Shaping a minibinder against a methyltransferase domain

The target is a methyltransferase domain-containing protein from a Candidatus Rokubacteria bacterium, and the sequence used here may be just one domain of it. The site is built mostly from helices and loops, with a mix of aromatic, aliphatic and charged side chains.

Target sequence: MIGGEIQSVYFPGGDWAPAQREYWARALAPARGLPRRPRVLLVGLGGGTQIHLLRRAIERARITVVEHDPLVIRIAQDWFGLAAQDGLEILCADAAAAVRRLRLGRHRFDFIMDDISYAAPPADAIGLARGLARLLAPRGTIVLNQHQRPAAQAVAEAVTDLLPSVRLERVGRSVENVLVVARRWAR

Starting design, a minibinder of 66 residues: MKKTLKVDGKEYKIVKRIENSDGSIIKYRIKLDDGSEKTVLEARRPGQEPQWFTSDEFGNPVKVDQ

Computed backbone of the complex, before any changes:
Amino acid sequence: MIGGEIQSVYFPGGDWAPAQREYWARALAPARGLPRRPRVLLVGLGGGTQIHLLRRAIERARITVVEHDPLVIRIAQDWFGLAAQDGLEILCADAAAAVRRLRLGRHRFDFIMDDISYAAPPADAIGLARGLARLLAPRGTIVLNQHQRPAAQAVAEAVTDLLPSVRLERVGRSVENVLVVARRWAR
Amino acid sequence: MKKTLKVDGKEYKIVKRIENSDGSIIKYRIKLDDGSEKTVLEARRPGQEPQWFTSDEFGNPVKVDQ
């Protein structure tokens, strides 16, 4: 019986379409290799699905979320049911500004996911990707979602000097999501 | 044309529309009669009708009808 495996793929808010389940499964796959108390940075909140999935997979994860739109934050809390919880910090800030502050504070993250750059001009997406790459801890992994392959390729090329292990991963067939997945070496 | 959004019985021009990666949030920028812009969010969850929100003057969510 695969009941335990079903629990590992739980999505809050009911039965998402197969494409949405595939997206999160692919985007969050690097979380499987994280230590017991990892530091995680999520750029973009949405409805908070990724937080629930990460918390279920890694109970003691320390999660920082950056979301610039306070209405999105309130709806995630009030309508999507995102509860206040230990190990969850939500920064209501512009992503570039948040990255600058986190760098000044010398914060490092074991896993970073950028789920907002697909809506930005290419230069802004590249700048954010480079800033996020510099926040990775040793052996850390970053995932950046781009909706178009040329944009994903540009982002991947822009971080190659910082992150030697970069690959592209296409997810979905009718709506293109191209994940840039990169890892920092141990040092 | 399908370039407007109906909010509480009134049509507004959509200036920008962004759907997030899993479709749970669609953000609309609409143009008000005075020329200013306002954000309206369409929130979606499986098994439920979409719920529409905007902000009041204090930043609190307010449900709206489409």
């Amino acid at each position: 019986m695969i009941g335990g495996e079903i629990q590992s793929v739980y999505f809050p808010g009911g039965d998402w379409a197969p494409a949405q389940r595939e997206y999160w499964a692919r985007a969050l796959a690097p979380a499987r290799g994280l230590p017991r108390r990892p530091r995680v940075l999520l750029v973009g909140l949405g409805g908070g699905t990724q937080i629930h999935l990460l918390r279920r997979a890694i109970e003691r994860a320390r999660i920082t979320v950056v979301e610039h739109d306070p209405l999105v934050i309130r709806i995630a809390q009030d309508w999507f049911g995102l509860a206040a919880q230990d190990g969850l910090e939500i920064l209501c800030a512009d992503a570039a500004a948040a990255v600058r502050r986190l760098r000044l504070g010398r914060h490092r993250f074991d896993f970073i996911m950028d789920d907002i750059s697909y809506a930005a001009p290419p230069a802004d997406a590249i700048g954010l990707a480079r800033g996020l790459a510099r926040l990775l801890a040793p052996r850390g992994t970053i995932v950046l979602n781009q909706h178009q392959r040329p944009a994903a390729q540009a982002v991947a090329e822009a971080v190659t000097d910082l992150l030697p292990s970069v690959r592209l991963e296409r997810v979905g067939r009718s709506v293109e999501n191209v994940l840039v997945v990169a890892r920092r070496w141990a040092r | 044309m399908k370039k407007t959004l109906k909010v509480d019985g009134k049509e507004y021009k959509i200036v920008k529309r962004i759907e997030n990666s899993d479709g749970s949030i669609i953000k609309y920028r609409i143009k008000l009669d005075d020329g200013s812009e306002k954000t309206v969010l369409e929130a979606r969850r499986p098994g439920q009708e979409p719920q529409w929100f905007t902000s009041d003057e204090f930043g609190n969510p307010v449900k709206v009808d489409q």

All structures and outcomes here are computed, and no experiment supports the verdicts on binding. At each step, a script mutates the binder and compares the variant with the working design, the best one so far.

1. What does Thr39 to Ser do in the binder's fifth strand? Result: the variant scores above the starting design and becomes the working design. Threonine only grazes the target's Asp69, whereas serine hydrogen-bonds to it. Losing the methyl group probably frees the hydroxyl to face the carboxylate. Elsewhere, the backbone of binder Glu19 gains a hydrogen bond to target Tyr118.

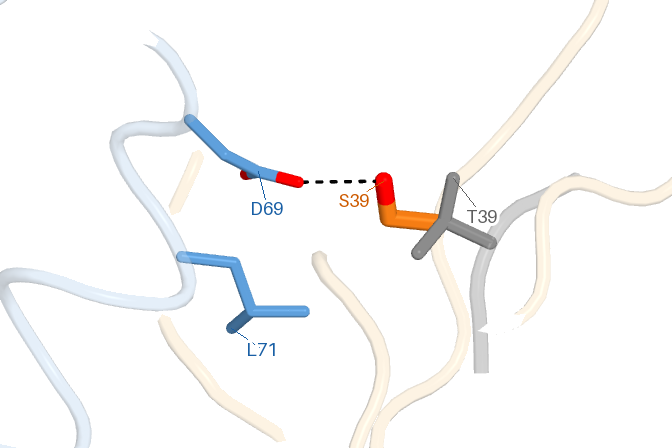
Thr39 to Ser beside target Asp69 and Leu71, with the old side chain in gray, the new one in orange and target residues in blue. Only one of the repeated predictions is pictured each time, with dashes for its possible hydrogen bonds; the text counts only contacts that most of the models share.

2. How does the same position take Ser39 to Asp? Result: it scores below the working design, so serine stays. The hydrogen bond to target Asp69 gives way to negative charges at close range, and their repulsion is the likely cost.

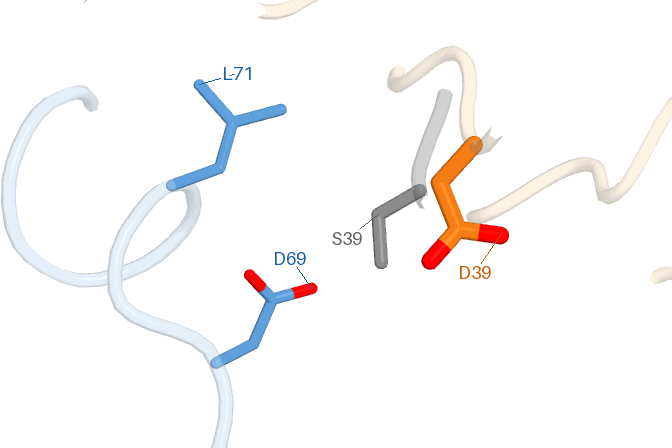
Ser39 to Asp, with target Asp69 and Leu71.

3. What comes of Arg45 to Leu, in a binder loop? Result: this scores below the working design and is dropped. Arginine lies against target Trp79 and hydrogen-bonds to its backbone. Leucine, which has no side-chain donor, rests on target Phe80 instead. Binder Ala43 and Gln51 also lose touch with the tryptophan, suggesting that arginine helps seat this whole region.

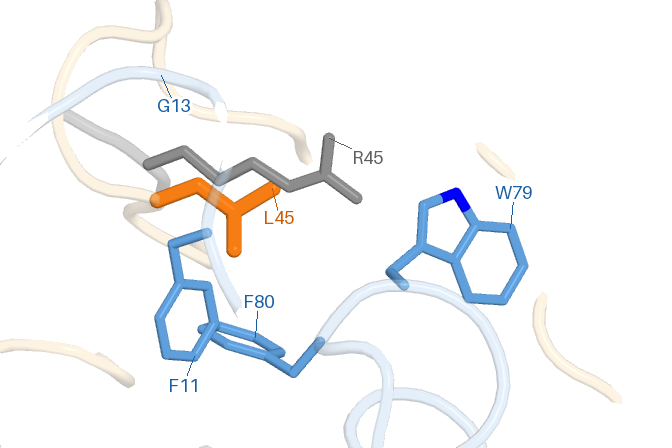
Arg45 to Leu near target Phe11, Gly13, Trp79 and Phe80.

4. And Asn60 to Asp, in the seventh strand? Result: the design scores above the working design, and Asp60 is carried forward. A hydrogen bond to target Arg74 becomes a salt bridge. The side chain keeps nearly the same shape, so the added charge attraction is the most plausible explanation.

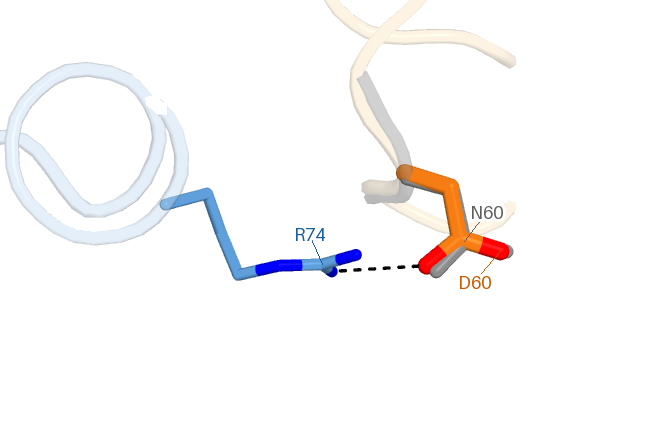
Asn60 to Asp, with target Arg74.

5. What happens with Lys16 to Asp in the third strand? Result: it scores about level with the working design, which keeps its lysine. The lysine only brushes target Ala119, and aspartate finds no lasting partner. At this stage there seems little to lose here, even when the charge is reversed.

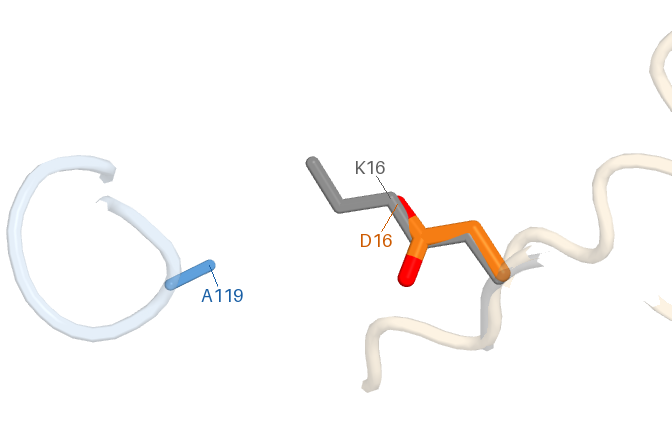
Lys16 to Asp near target Ala119.

6. How do Asn20 to Leu and Pro61 to Leu fare together? Result: the pair scores far below the working design, and neither is kept. In its loop, Asn20 only skims the target, while Leu20 packs against target Gly46 and Val72. Binder Ser21 and Asp22 rearrange, losing hydrogen bonds to target Tyr23 and Trp24 and forming others. In the seventh strand, Leu61 meets the same target residues as proline: Leu71, Arg74 and Ile75. The loop's rearrangement or the loss of proline's rigidity could be responsible, but this step cannot separate the mutations.

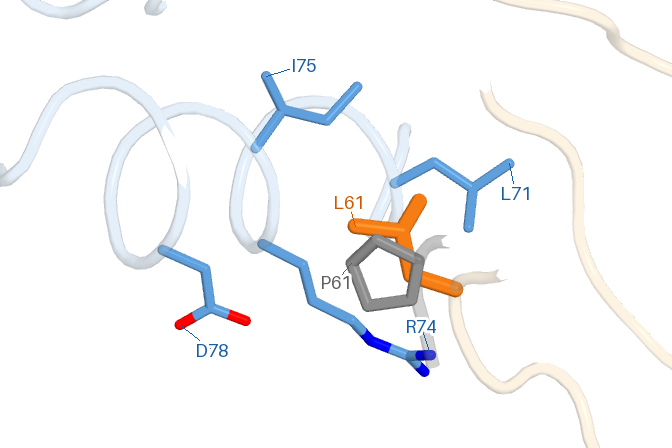
Pro61 to Leu among target Leu71, Arg74, Ile75 and Asp78.

7. What about Lys27 to Gln in the fourth strand? Result: the design scores much the same, and the mutation is not adopted. Lysine makes a salt bridge with target Asp69 and a hydrogen bond to target His68. Glutamine hydrogen-bonds to the aspartate and leans on target Val72, apparently an even trade.

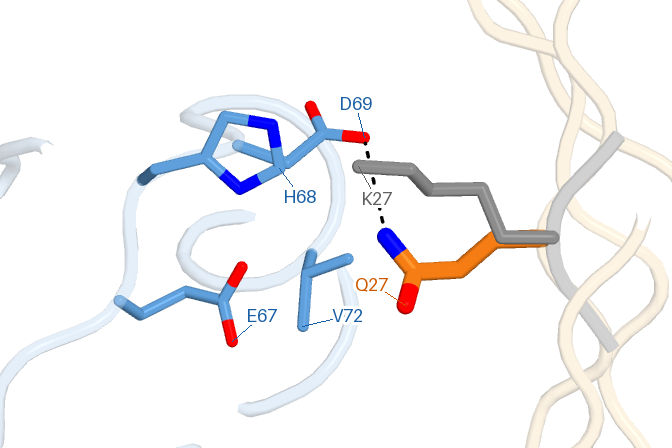
Lys27 to Gln, with target Glu67, His68, Asp69 and Val72.

8. What does Arg45 to Leu do now that the binder carries Asp60? Result: it scores far below the working design and is set aside. Leucine again settles on target Phe80, giving up arginine's packing on target Gly13 and Trp79 and its hydrogen bond to the tryptophan's backbone. Binder Pro61 and Lys63 pick up that tryptophan as Ala43 and Gln51 let go, which does not appear to compensate. The contacts do not explain why the drop is larger this time.

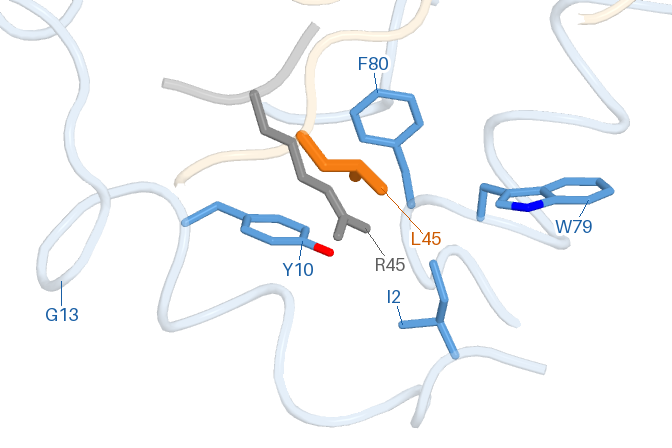
Arg45 to Leu near target Ile2, Tyr10, Gly13, Trp79 and Phe80.

9. Next, what of Arg45 to His with Phe53 to Tyr? Result: together they score far below the working design, so both are discarded. Like leucine, histidine moves to target Phe80 and lacks the backbone bond to target Trp79. In the sixth strand, tyrosine preserves phenylalanine's packing on target Ile75 and Trp79 and adds a hydrogen bond to the latter. Binder Ser39 loses its bond to target Asp69. Earlier steps make the missing arginine a suspect, though tyrosine's own effect is unknown.

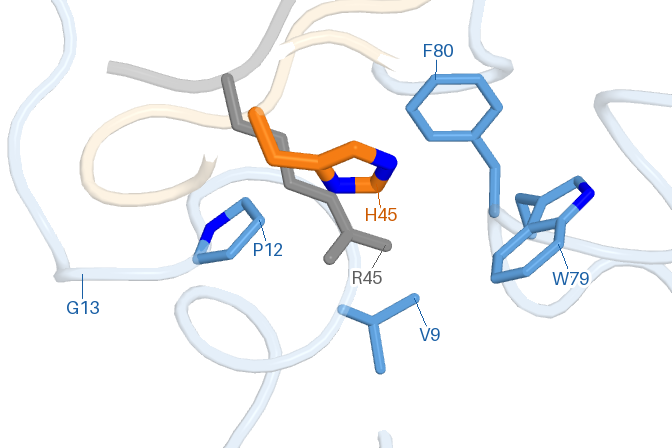
Arg45 to His near target Val9, Pro12, Gly13, Trp79 and Phe80.

10. Where do the loop mutations Asn20 to Lys and Phe58 to Asn lead? Result: this variant scores above the working design and replaces it, bringing both mutations along. Where asparagine scarcely reaches the target, lysine packs along target Leu45, Gly46 and Val72, hydrogen-bonds to the Leu45 backbone and forms a salt bridge with target Glu67. A long chain with a positive tip suits such a nonpolar path ending at an acid. Binder position 58 has no stable target contact before or after. Lysine therefore offers the more visible explanation, but neither mutation is tested alone.

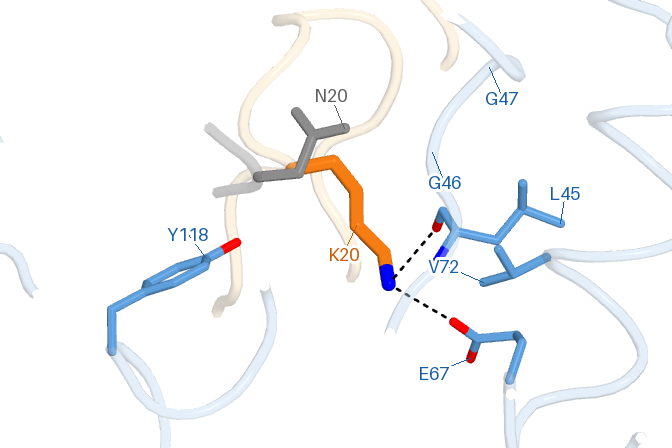
Asn20 to Lys among target Leu45, Gly46, Gly47, Glu67, Val72 and Tyr118.

11. What follows from Phe53 to Leu and Ser55 to Phe, both in the sixth strand? Result: the combination scores far below the working design and goes no further. Leucine still touches target Ile75 and Trp79. Phe55 presses on target Pro70, Leu71 and Arg74, where serine only grazed the leucine. The binder shifts, and its Lys16 and Ile18 lose target Ala119. Either the lost ring or the added bulk could be upsetting the fit.

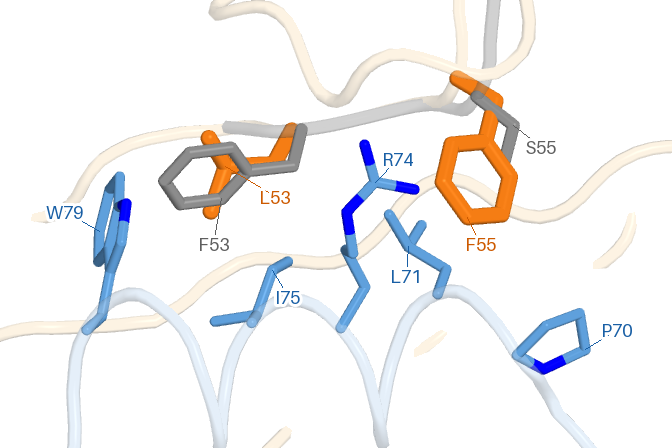
Phe53 to Leu and Ser55 to Phe, with target Pro70, Leu71, Arg74, Ile75 and Trp79.

12. How does Gln51 to Leu turn out, on that same strand? Result: it scores below the working design, and glutamine remains. Both side chains pack against target Trp79, so the contacts offer no clear reason.

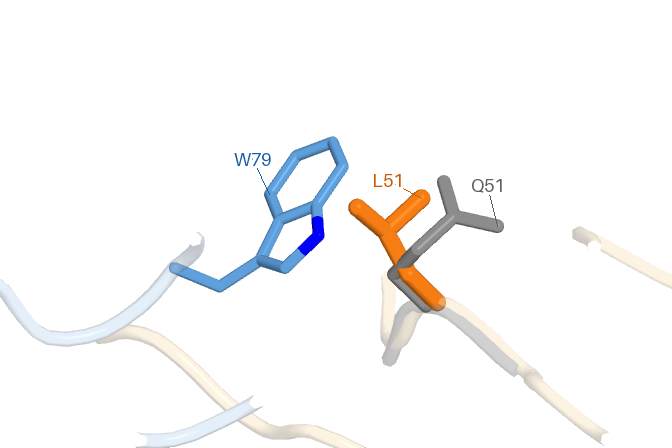
Gln51 to Leu beside target Trp79.

13. What is the effect of Ile18 to Arg in the third strand? Result: the mutant scores below the working design and is not retained. Isoleucine rests on target Tyr118 and Ala119. Arginine keeps those contacts, reaches target Ile116, and hydrogen-bonds to the tyrosine and the backbone of target Asp115. However, binder Lys16 loses its bond to the backbone of target Ala119. Confining a flexible, charged side chain may cost more than its new bonds return.

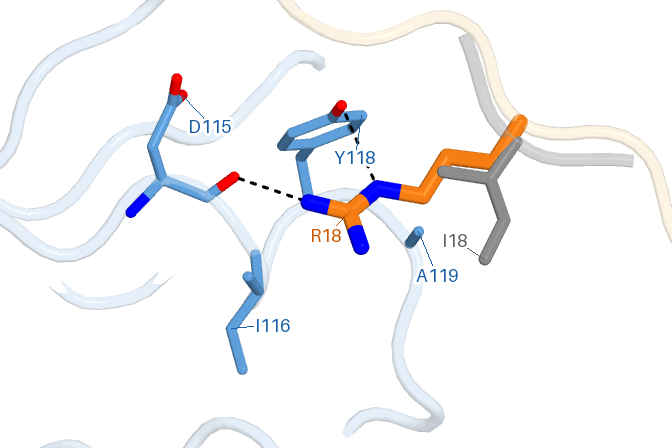
Ile18 to Arg among target Asp115, Ile116, Tyr118 and Ala119.

14. What does Arg44 to Trp bring to its loop? Result: it scores roughly even with the working design, so arginine stays. A faint touch on target Phe80 is exchanged for packing on target Ile6, a contact that seems too peripheral to matter.

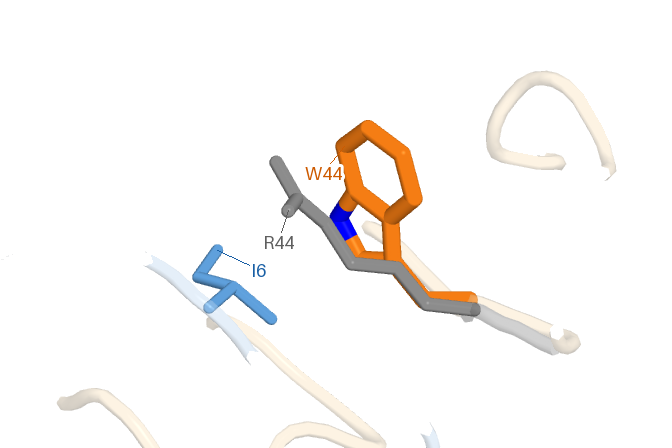
Arg44 to Trp, with target Ile6.

15. What happens with Phe53 to Val alone? Result: the design scores far below the working design, and phenylalanine is retained. Valine still meets target Ile75 and Trp79, but the binder changes position. Its third strand loses contacts with target Tyr118 and Ala119, and its Asp60 comes close to the like-charged target Asp78. The smaller side chain probably cannot fill the space that holds the binder in register.

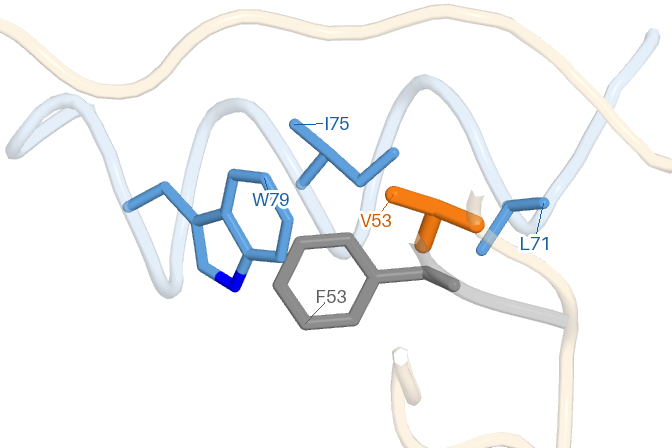
Phe53 to Val near target Leu71, Ile75 and Trp79.

16. How does the binder respond to the loop mutation Ser21 to Val? Result: it scores far below the working design, and the mutation is rejected. Serine hydrogen-bonds to target Asp115 and Asn145 while nestling against target Tyr23 and Trp24. Valine packs on target Gln20 and Tyr23 but has no hydroxyl for those bonds. Next door, binder Lys20 loses its hold on target Leu45 and Glu67, suggesting that serine positions the loop.

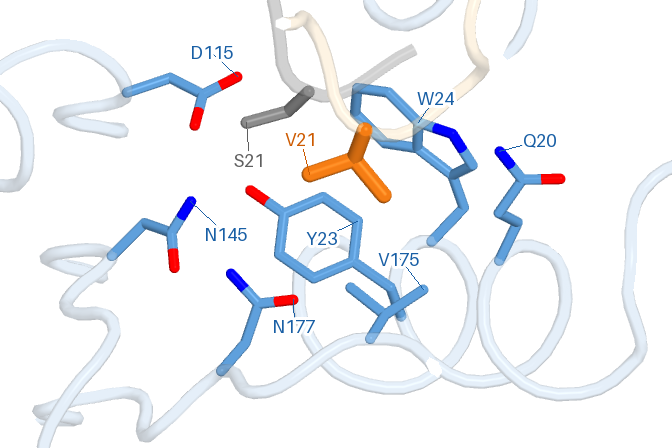
Ser21 to Val among target Gln20, Tyr23, Trp24, Asp115, Asn145, Val175 and Asn177.

The best design overall is the one from step 10, carrying Thr39 to Ser, Asn60 to Asp, Asn20 to Lys and Phe58 to Asn. It scores far above the start, and its interface is predicted with confidence.

Final design: MKKTLKVDGKEYKIVKRIEKSDGSIIKYRIKLDDGSEKSVLEARRPGQEPQWFTSDENGDPVKVDQ

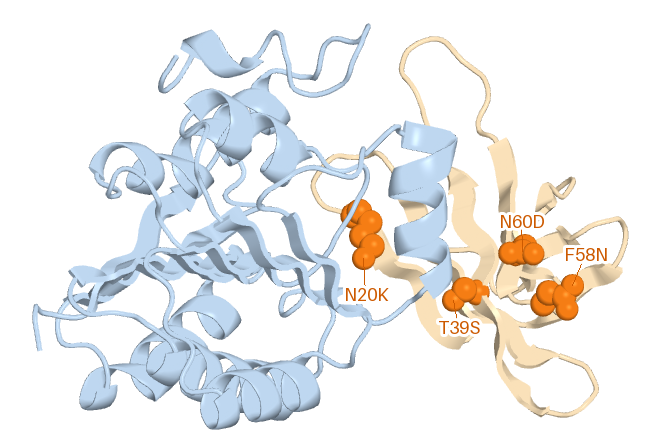
The whole final complex, with the target in pale blue, the binder in pale orange and side chains that differ from the start as orange spheres.

So what does this target want from a binder? The predictions favor close packing over target Leu71, Val72, Ile75, Trp79 and Phe80. On the binder, Leu41, Ala43 and Pro61 cover this patch along with the full aromatic ring of Phe53, while Gln51 and Arg45 lie against the tryptophan and the arginine bonds to its backbone. Binder Ile18 supplies compact nonpolar packing on target Tyr118 and Ala119.

Around that patch, the predictions favor well-matched polar groups on the binder: a small hydroxyl at 21 for target Asp115 and Asn145, another at 39 for target Asp69, and an acid at 60 for target Arg74. Lysine at 20 complements target Glu67, although its benefit is seen only together with Asn58. Binder positions 16, 27 and 44 tolerate the changes tried.

The predictions argue against putting an acid beside target Asp69, shrinking binder Phe53, replacing binder Ser21, Arg45 or Gln51 with nonpolar side chains, or placing arginine at 18. Added contacts are no guarantee of better predicted binding, especially when existing ones come loose.